# A nanobody against a haloacid dehalogenase

The target is a haloacid dehalogenase from *Tessaracoccus aquimaris*, possibly a single domain of that protein.

Target sequence: MFVYDLDGVITTRDTLTALIVERLRSRPGRALRAIPHAATRLFCRGAARHDRARAVVGHALAGLGLDEYERLAATVGARLGSDSRWIRRAVCERLRSRHAAGARIVIATASEELLVRALLEGAGVPFDLLSATTLGTGRSGLRVDDYRIGPRKATALLQAGVRIDEATFVTDSTTDLPTARLAASVELVGASRRTSAAFRRAGVAADEGQGTSRR

Starting nanobody: EVQLVESGGGLVQPGGSLRLSCAASGFTLSLYAMAWFRQAPGKEREGVSGISSRSGTTYYADSVKGRFTISSDNAKNTVYLQMNSLRPEDTAVYYCARLDYYIRDLAYLNNAAYWGKGTLVTVSS

Here is the predicted structure of the unmutated complex.
């Protein structure tokens, strides 16, 4: 079994940010209201930084109905999934090869489920289970319900019954150390020397992914 | 506070029918996939059926295909499992669950974060 992160592994950049930018481009008043939340995020670390990111997403989604969000997610997801600048082709080819050989593919991401489903379909990426950030409804329309970043990504996988202790976890980020600590093995994709060193200091042995050695 | 309350279980003869209901509260049903699981005595809990309430897409375990039908009523925030042509091997506690993840194959449906208390279905002569 292989558990893949999305952003920085399958994709080159943060996919939820791309959706937020698209949402705010047509809503300048909402864009102005998001600036304080985005700015305060730069001064935060760890859990506080995740809380600020959640607030930016929540502000961008406010006033949005489910049908409107589904169209936005489908449009952005399809665009990103077909864009070679957004998709790490070598990672996707290795993922497809692993799946064709009978391995179970799980995708675990802080990005949102509808957006990610559209992206993965557009990129032709097979998978068996997707664990993604979920939405709920509030007074102002859609809101973030379960933001699956850091420790919450690991917990959500366990709650879905994913046997992480039998999996290779494919990641690029120390944000994923909580999941990486539970994995049978770790494969780093596009990781800096600083990221690799941080995994070693945390006692997590990790191998470099084949996709990153090909550029 | 997410709550799931199952009802409609009972004793039925082989070949009979039951309809299970799952009343959901504390969340909007149309934002989530829902599933029925069952656990027979001495066995592990297994996925039976799932539904995406947004698309109406349905999933079935091979053992229940053609006999069981899952449906939802988003206005009532309720999921149903119509069970027809019941067999003794369908005897189990049936649980409603909210799926906080997306699957392409019901064979990978192992667990959920939110569970009902279950309703007993007994199929016996």
């Amino acid at each position: 079994m292989f558990v893949y992160d999305l952003d920085g592994v399958i994709t080159t950049r943060d996919t939820l940010t791309a959706l937020i930018v698209e949402r705010l481009r047509s809503r300048p008043g909402r864009a102005l209201r998001a600036i304080p939340h985005a700015a305060t995020r730069l001064f935060c670390r760890g859990a506080a930084r995740h809380d600020r990111a959640r607030a930016v997403v929540g502000h961008a989604l406010a006033g949005l109905g489910l049908d409107e969000y589904e169209r936005l997610a489908a449009t952005v997801g399809a665009r990103l999934g077909s864009d070679s600048r957004w998709i790490r082709r070598a990672v996707c080819e290795r993922l497809r090869s692993r799946h064709a050989a009978g391995a179970r593919i799980v995708i675990a991401t802080a990005s949102e489920e509808l957006l990610v489903r559209a992206l993965l379909e557009g990129a032709g990426v097979p998978f068996d289970l997707l664990s993604a950030t979920t939405l709920g409804t509030g007074r102002s329309g859609l809101r973030v319900d379960d933001y699956r970043i850091g420790p919450r990504k690991a917990t959500a996988l366990l709650q879905a019954g994913v046997r992480i202790d039998e999996a290779t976890f494919v990641t690029d980020s120390t944000t994923d150390l909580p999941t990486a600590r539970l994995a049978a093995s770790v494969e780093l994709v596009g990781a800096s020397r600083r990221t690799s060193a941080a995994f070693r200091r945390a006692g997590v042995a990790a191998d470099e992914g084949q996709g990153t050695s090909r550029r | 506070e997410v709550q799931l309350v199952e009802s409609g279980g009972g004793l039925v003869q082989p070949g009979g029918s039951l309809r299970l209901s799952c009343a959901a509260s504390g969340f909007t049903l149309s934002l989530y996939a829902m599933a029925w699981f069952r656990q027979a005595p001495g066995k592990e809990r297994e996925g039976v059926s799932g539904i995406s309430s947004r698309s109406g897409t349905t999933y079935y375990a091979d053992s229940v295909k053609g006999r069981f039908t899952i449906s939802s009523d988003n206005a009532k925030n309720t999921v149903y499992l119509q069970m027809n042509s019941l067999r003794p091997e369908d005897t189990a506690v049936y649980y409603c669950a909210r799926l906080d993840y997306y699957i392409r194959d019901l064979a990978y449906l192992n667990n959920a974060a939110y569970w009902g208390k279950g309703t007993l279905v007994t199929v016996s002569s």

Both chains are numbered sequentially, without an antibody numbering scheme. The target site combines helical residues (Leu66, Asp67, Glu70, Glu113, Arg117, Gln159, Ala160), strand residues (including Leu129, Leu130, Thr137 and Asp145) and loop residues (including Phe127, Asp128 and Arg148). The nanobody meets it with all three binding loops, chiefly CDR3. All structures and effects on binding here are computed, and none has been tested experimentally.

## 1. Positions 103 and 111

Lysine in place of Ile103 and histidine in place of Asn111, both in CDR3, are together predicted to be severely damaging. Originally, Ile103 rests against target Leu129, and Asn111 hydrogen-bonds to the backbone of target Gln159. The variant has no reliable pose, and either replacement could be responsible.

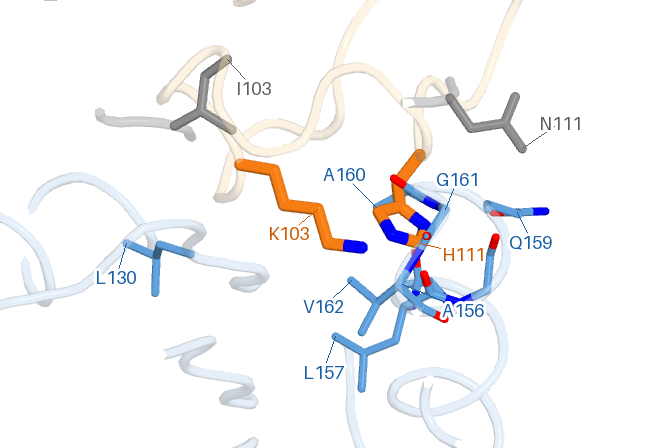
Lys103 and His111 overlaid on the earlier pose near target Leu130, Gln159 and Ala160, with old side chains gray, new ones orange and target residues blue. In every panel, a dashed line is a polar contact in that particular model; a bond that most other predictions lack is treated as absent in the text.

## 2. Position 110

Serine in place of Asn110 in CDR3 is predicted to be tolerated, scoring about the same. The asparagine only grazes target Arg104, Ala160 and Gly161, whereas serine hydrogen-bonds to the Ala160 backbone. That bond brings no evident benefit, and Asn110 stays.

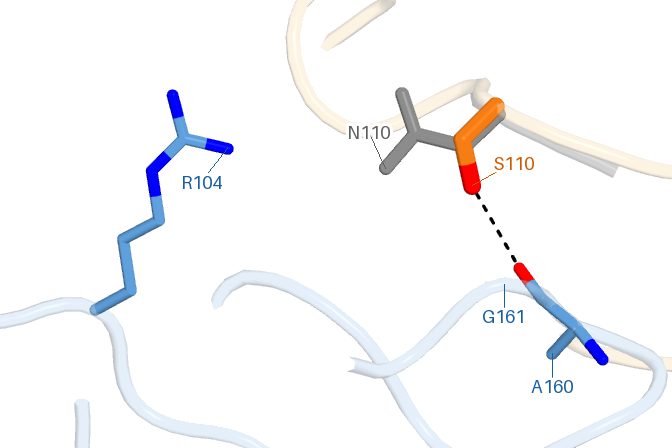
Serine in place of Asn110, near target Arg104, Ala160 and Gly161.

## 3. Position 100

With tyrosine in place of Asp100 in CDR3, the nanobody is predicted to bind far more weakly. The backbone of Asp100 hydrogen-bonds to target Arg148, while the variant cannot be placed with confidence. Tyrosine has the same backbone, so its bulk or missing charge may be the problem.

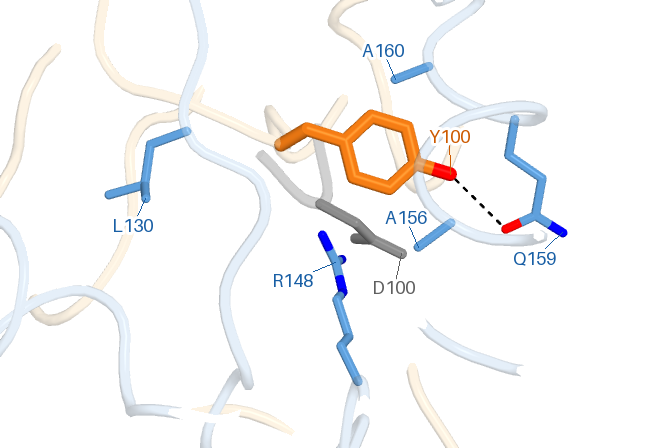
Tyrosine in place of Asp100, near target Leu130, Arg148 and Gln159.

## 4. Position 105

Asparagine in place of Asp105 in CDR3 is expected to reduce affinity sharply. The aspartate merely brushes target Asp128, yet this conservative replacement leaves no dependable pose. The contacts do not explain why.

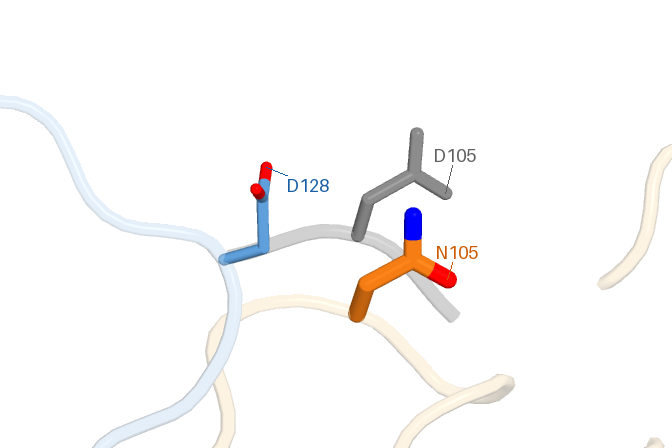
Asparagine in place of Asp105, overlaid on the earlier pose beside target Asp128.

## 5. Positions 28 and 111

A variant with arginine in place of Thr28 in CDR1 and isoleucine in place of Asn111 in CDR3 is far inferior by the score. Arg28 lies against target Leu66 and Thr137 but loses threonine's hydrogen bond to Thr137. Ile111 trades the bond to target Gln159 for packing against Ala160.

Binder Tyr101 gains contacts, while binder Tyr108 leaves target Asp128. The added packing may not repay the lost hydrogen bonds, though the two replacements cannot be judged separately.

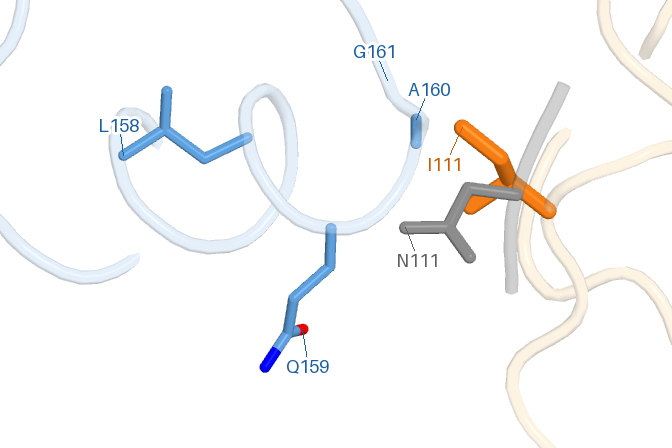
Isoleucine in place of Asn111, near target Gln159 and Ala160.

## 6. Position 31

Threonine in place of Leu31 in CDR1 is predicted to be highly damaging. Leucine covers target Leu66, Gly136 and Thr137, and without it no convincing complex emerges. The shorter, more polar threonine probably cannot fill this patch.

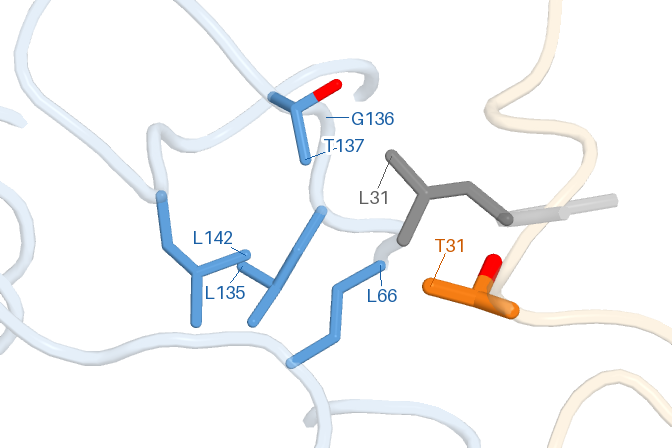
Threonine in place of Leu31, near target Leu66, Gly136 and Thr137.

## 7. Positions 54 and 111

Much weaker binding is predicted for isoleucine in place of Arg54 in CDR2 with lysine in place of Asn111 in CDR3. Arg54 lies along target Leu66 and Leu114 and forms a salt bridge with Glu113, which isoleucine cannot do. The Gln159 bond at position 111 is also at stake, but with the pose uncertain, the cause remains open.

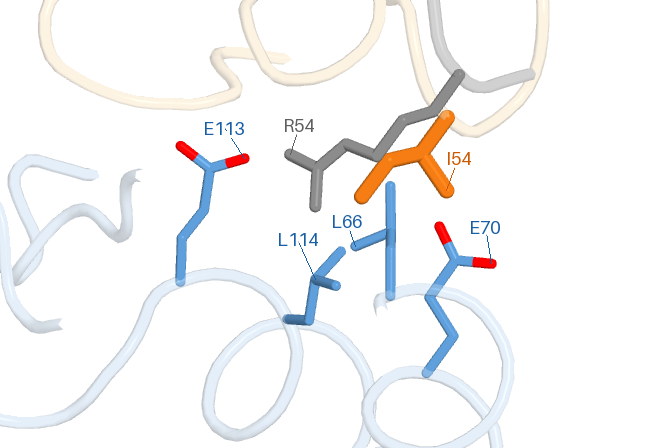
Isoleucine in place of Arg54, overlaid on the earlier pose near target Leu66, Glu70, Glu113 and Leu114.

## 8. Position 111

Aspartate in place of Asn111 in CDR3, on its own, is expected to reduce affinity greatly. No reliable pose remains. Aspartate matches asparagine in size but cannot donate a side-chain hydrogen bond to the backbone of target Gln159. Together with the histidine, isoleucine and lysine variants, this suggests a preference for a small, neutral amide.

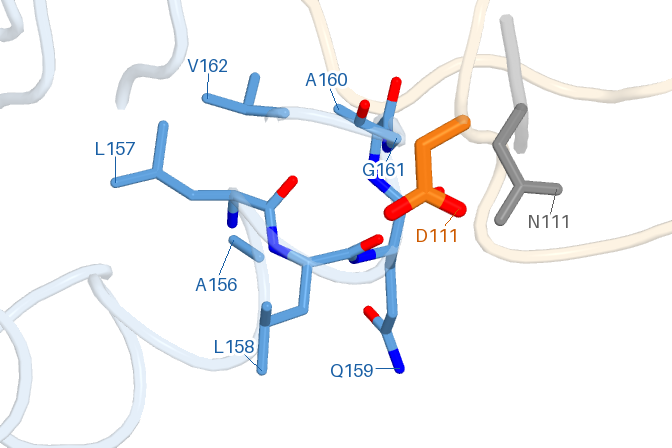
Aspartate in place of Asn111, overlaid on the earlier pose near target Gln159 and Ala160.

## 9. Positions 102 and 112

Aspartate in place of Tyr102 and histidine in place of Ala112, both in CDR3, make a far inferior variant by the score. Tyr102 nestles among target Glu113, Arg117, Phe127 and Leu130 and pairs backbone to backbone with Leu130, whereas Ala112 hardly reaches target Gln159. The variant has no well-defined pose. Losing the ring is a plausible cause, but the histidine may contribute.

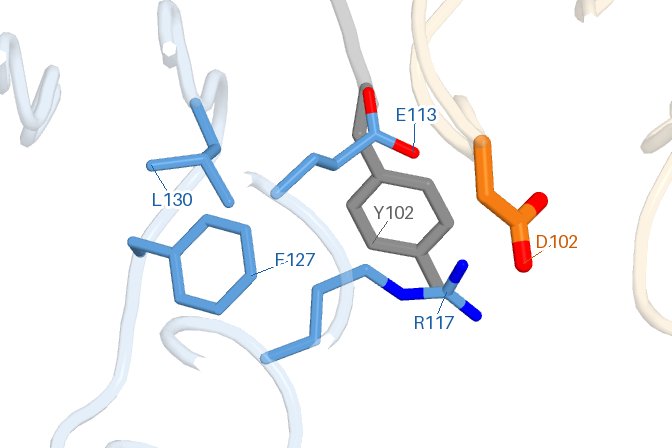
Aspartate in place of Tyr102, overlaid on the earlier pose among target Glu113, Arg117, Phe127 and Leu130.

## 10. Position 52

Tyrosine in place of Ser52 in CDR2 is predicted to be advantageous, and this variant becomes the working design. Neither residue touches the target consistently, so direct contacts do not explain the gain. The effect may be indirect: binder Arg54 now forms salt bridges with target Asp67 and Glu70 instead of Glu113, and binder Tyr102 hydrogen-bonds to target Arg117.

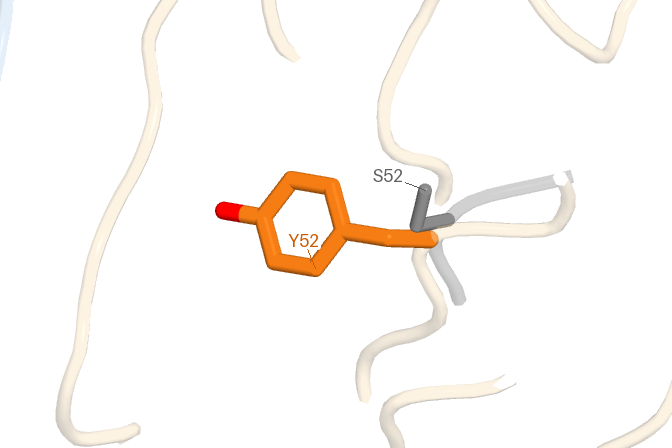
Tyrosine in place of Ser52, with no target residue close enough to be drawn.

## 11. Position 102

With methionine in place of Tyr102 in CDR3, the nanobody is predicted to bind much more weakly. Methionine still contacts target Glu113, Arg117 and Phe127, keeps the backbone bond to Leu130 and also packs against it. What disappears is the hydrogen bond to Arg117. As with aspartate, the inference is that this pocket prefers tyrosine's ring and hydroxyl.

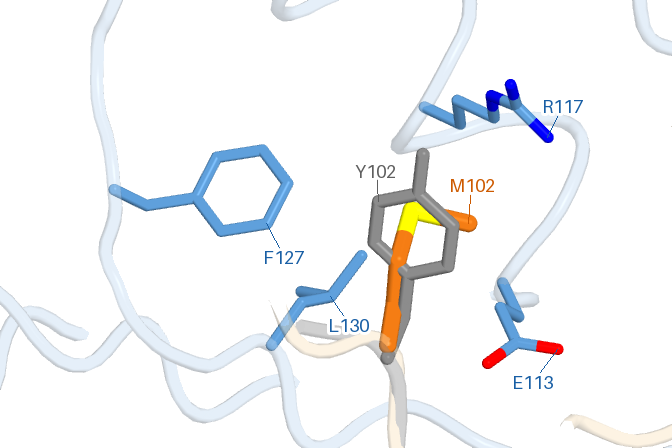
Methionine in place of Tyr102, among target Glu113, Arg117, Phe127 and Leu130.

## 12. Positions 54 and 101

Leucine in place of Arg54 in CDR2 and asparagine in place of Tyr101 in CDR3 are jointly predicted to be very damaging. Leu54 touches target Glu70 but gives up the Leu66 contact and the salt bridges to Asp67 and Glu70. Asn101 keeps target Leu129, loses Ala160 and hydrogen-bonds to Arg148.

Gains elsewhere, including a salt bridge from binder Asp105 to target Arg104, do not compensate. Both hydrophobic replacements at position 54 fare badly, suggesting that its charge matters, although neither appears alone.

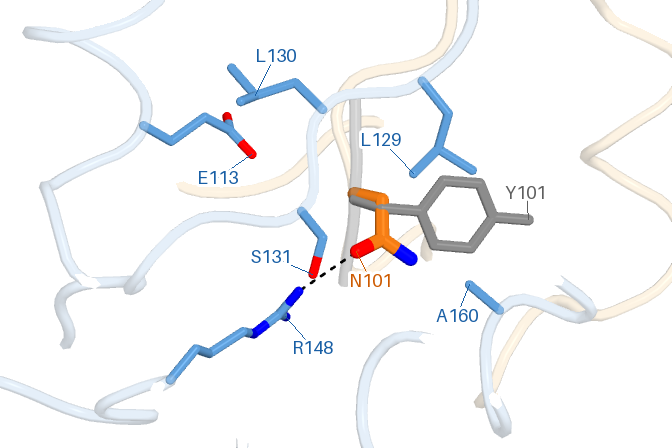
Asparagine in place of Tyr101, near target Leu129, Arg148 and Ala160.

## 13. Positions 32 and 104

Lysine in place of Tyr32 in CDR1, with threonine in place of the binder's Arg104 in CDR3, is expected to enhance affinity. Both enter the working design.

Tyr32 packs against target Thr134 and hydrogen-bonds to Asp145 and the Leu135 backbone; lysine exchanges these contacts for a salt bridge with Asp145. Thr104 retains arginine's packing against target Phe127 and backbone pairing with Asp128, and adds a hydrogen bond to the Phe127 backbone. Either new interaction could account for the gain.

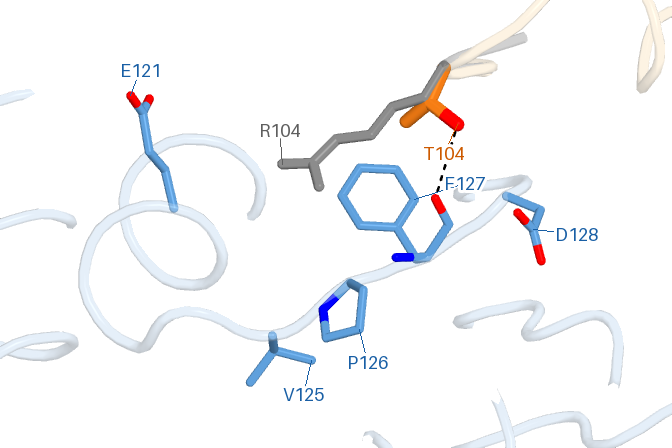
Threonine in place of binder Arg104, near target Phe127 and Asp128.

## 14. Positions 29 and 103

Phenylalanine in place of Leu29 in CDR1 and valine in place of Ile103 in CDR3 give an inferior score. Position 29 makes no steady target contact in either form, and valine still meets target Leu129. Binder Thr28 and Tyr101 gain contacts, but binder Tyr102 and Tyr108 lose their hydrogen bonds to target Arg117 and Asp128, respectively. Either replacement might shift the loops slightly.

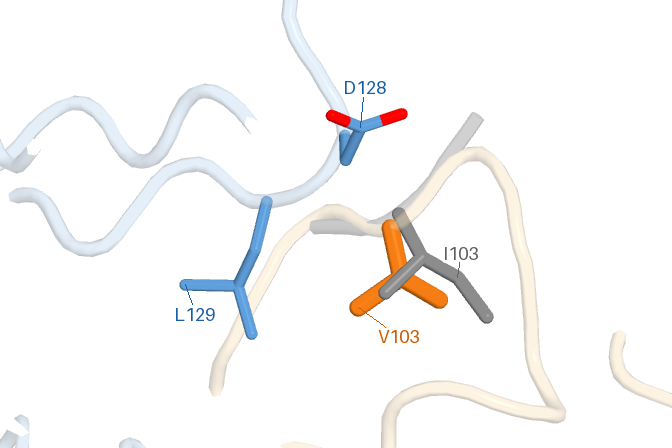
Valine in place of Ile103, near target Asp128 and Leu129.

## 15. Positions 55 and 106

Aspartate in place of Ser55 in CDR2 and alanine in place of Leu106 in CDR3 leave predicted affinity about unchanged. Neither original residue contacts the target steadily, nor does Ala106, but Asp55 forms a salt bridge with target Arg117. Binder Tyr52 now reaches target Glu113, Leu114 and Arg117, while binder Tyr102 loses its packing against Glu113. Gains and losses may cancel, and neither replacement is kept.

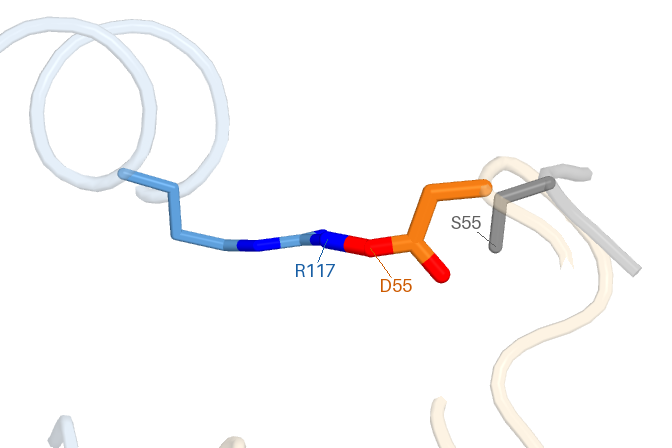
Aspartate in place of Ser55, beside target Arg117.

## 16. Position 98

Histidine in place of Arg98 in CDR3 is expected to reduce affinity, and Arg98 stays. Arginine only skims target Asp145, and histidine makes no steady contact. Positive charge near that aspartate may help, but so faint a contact is a thin explanation.

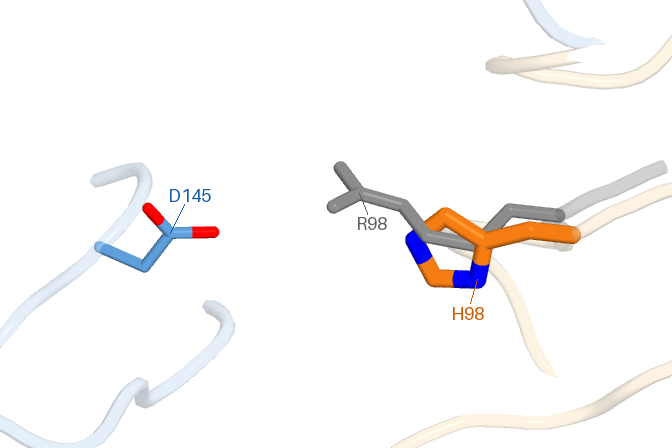
Histidine in place of Arg98, near target Asp145.

## What this target wants from a binder

The best design comes from variant 13 and carries Lys32, Tyr52 and Thr104. It is far superior to the start by the score, with a confidently modeled interface.

Final nanobody: EVQLVESGGGLVQPGGSLRLSCAASGFTLSLKAMAWFRQAPGKEREGVSGIYSRSGTTYYADSVKGRFTISSDNAKNTVYLQMNSLRPEDTAVYYCARLDYYITDLAYLNNAAYWGKGTLVTVSS

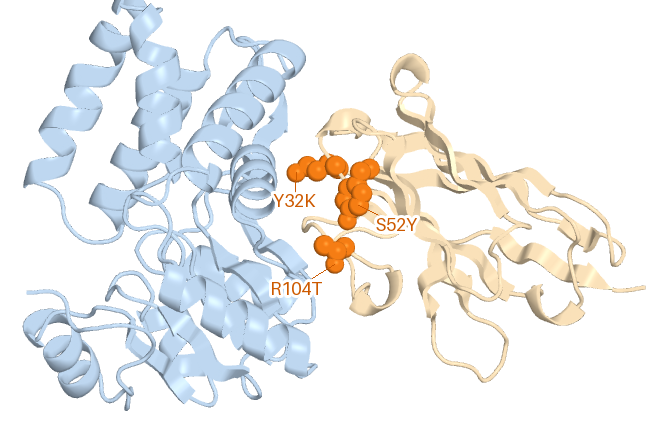
The final complex, with the target pale blue, the binder pale orange and the side chains that differ from the start as orange spheres.

The predictions favor a CDR3 that pairs its backbone with target Leu130 and Asp128, through binder positions 102 and 104. Tyrosine is preferred at 102, where it packs against target Phe127 and hydrogen-bonds to Arg117. Binder Tyr101 and Ile103 supply hydrophobic cover for target Leu129, while binder Asp100 and Tyr108 hydrogen-bond to target Arg148 and Asp128, respectively.

In the other loops, the favored design places Leu31 against target Leu66, Thr28 within hydrogen-bonding reach of target Thr137, and positive side chains opposite acidic ones: Arg54 facing target Asp67 and Glu70, and Lys32 facing target Asp145. Lys32 is supported only as a pair with Thr104, and Tyr52 helps without a steady contact of its own.

The predictions argue against removing the ring at 102, putting a small polar residue at 31 or a bulky one at 100, and probably against losing the charge at 54. They also favor keeping Arg98, Asp105 and Asn111, although none is among the final design's main contacts. Extra polar contacts at 55 or 110 bring no clear predicted gain.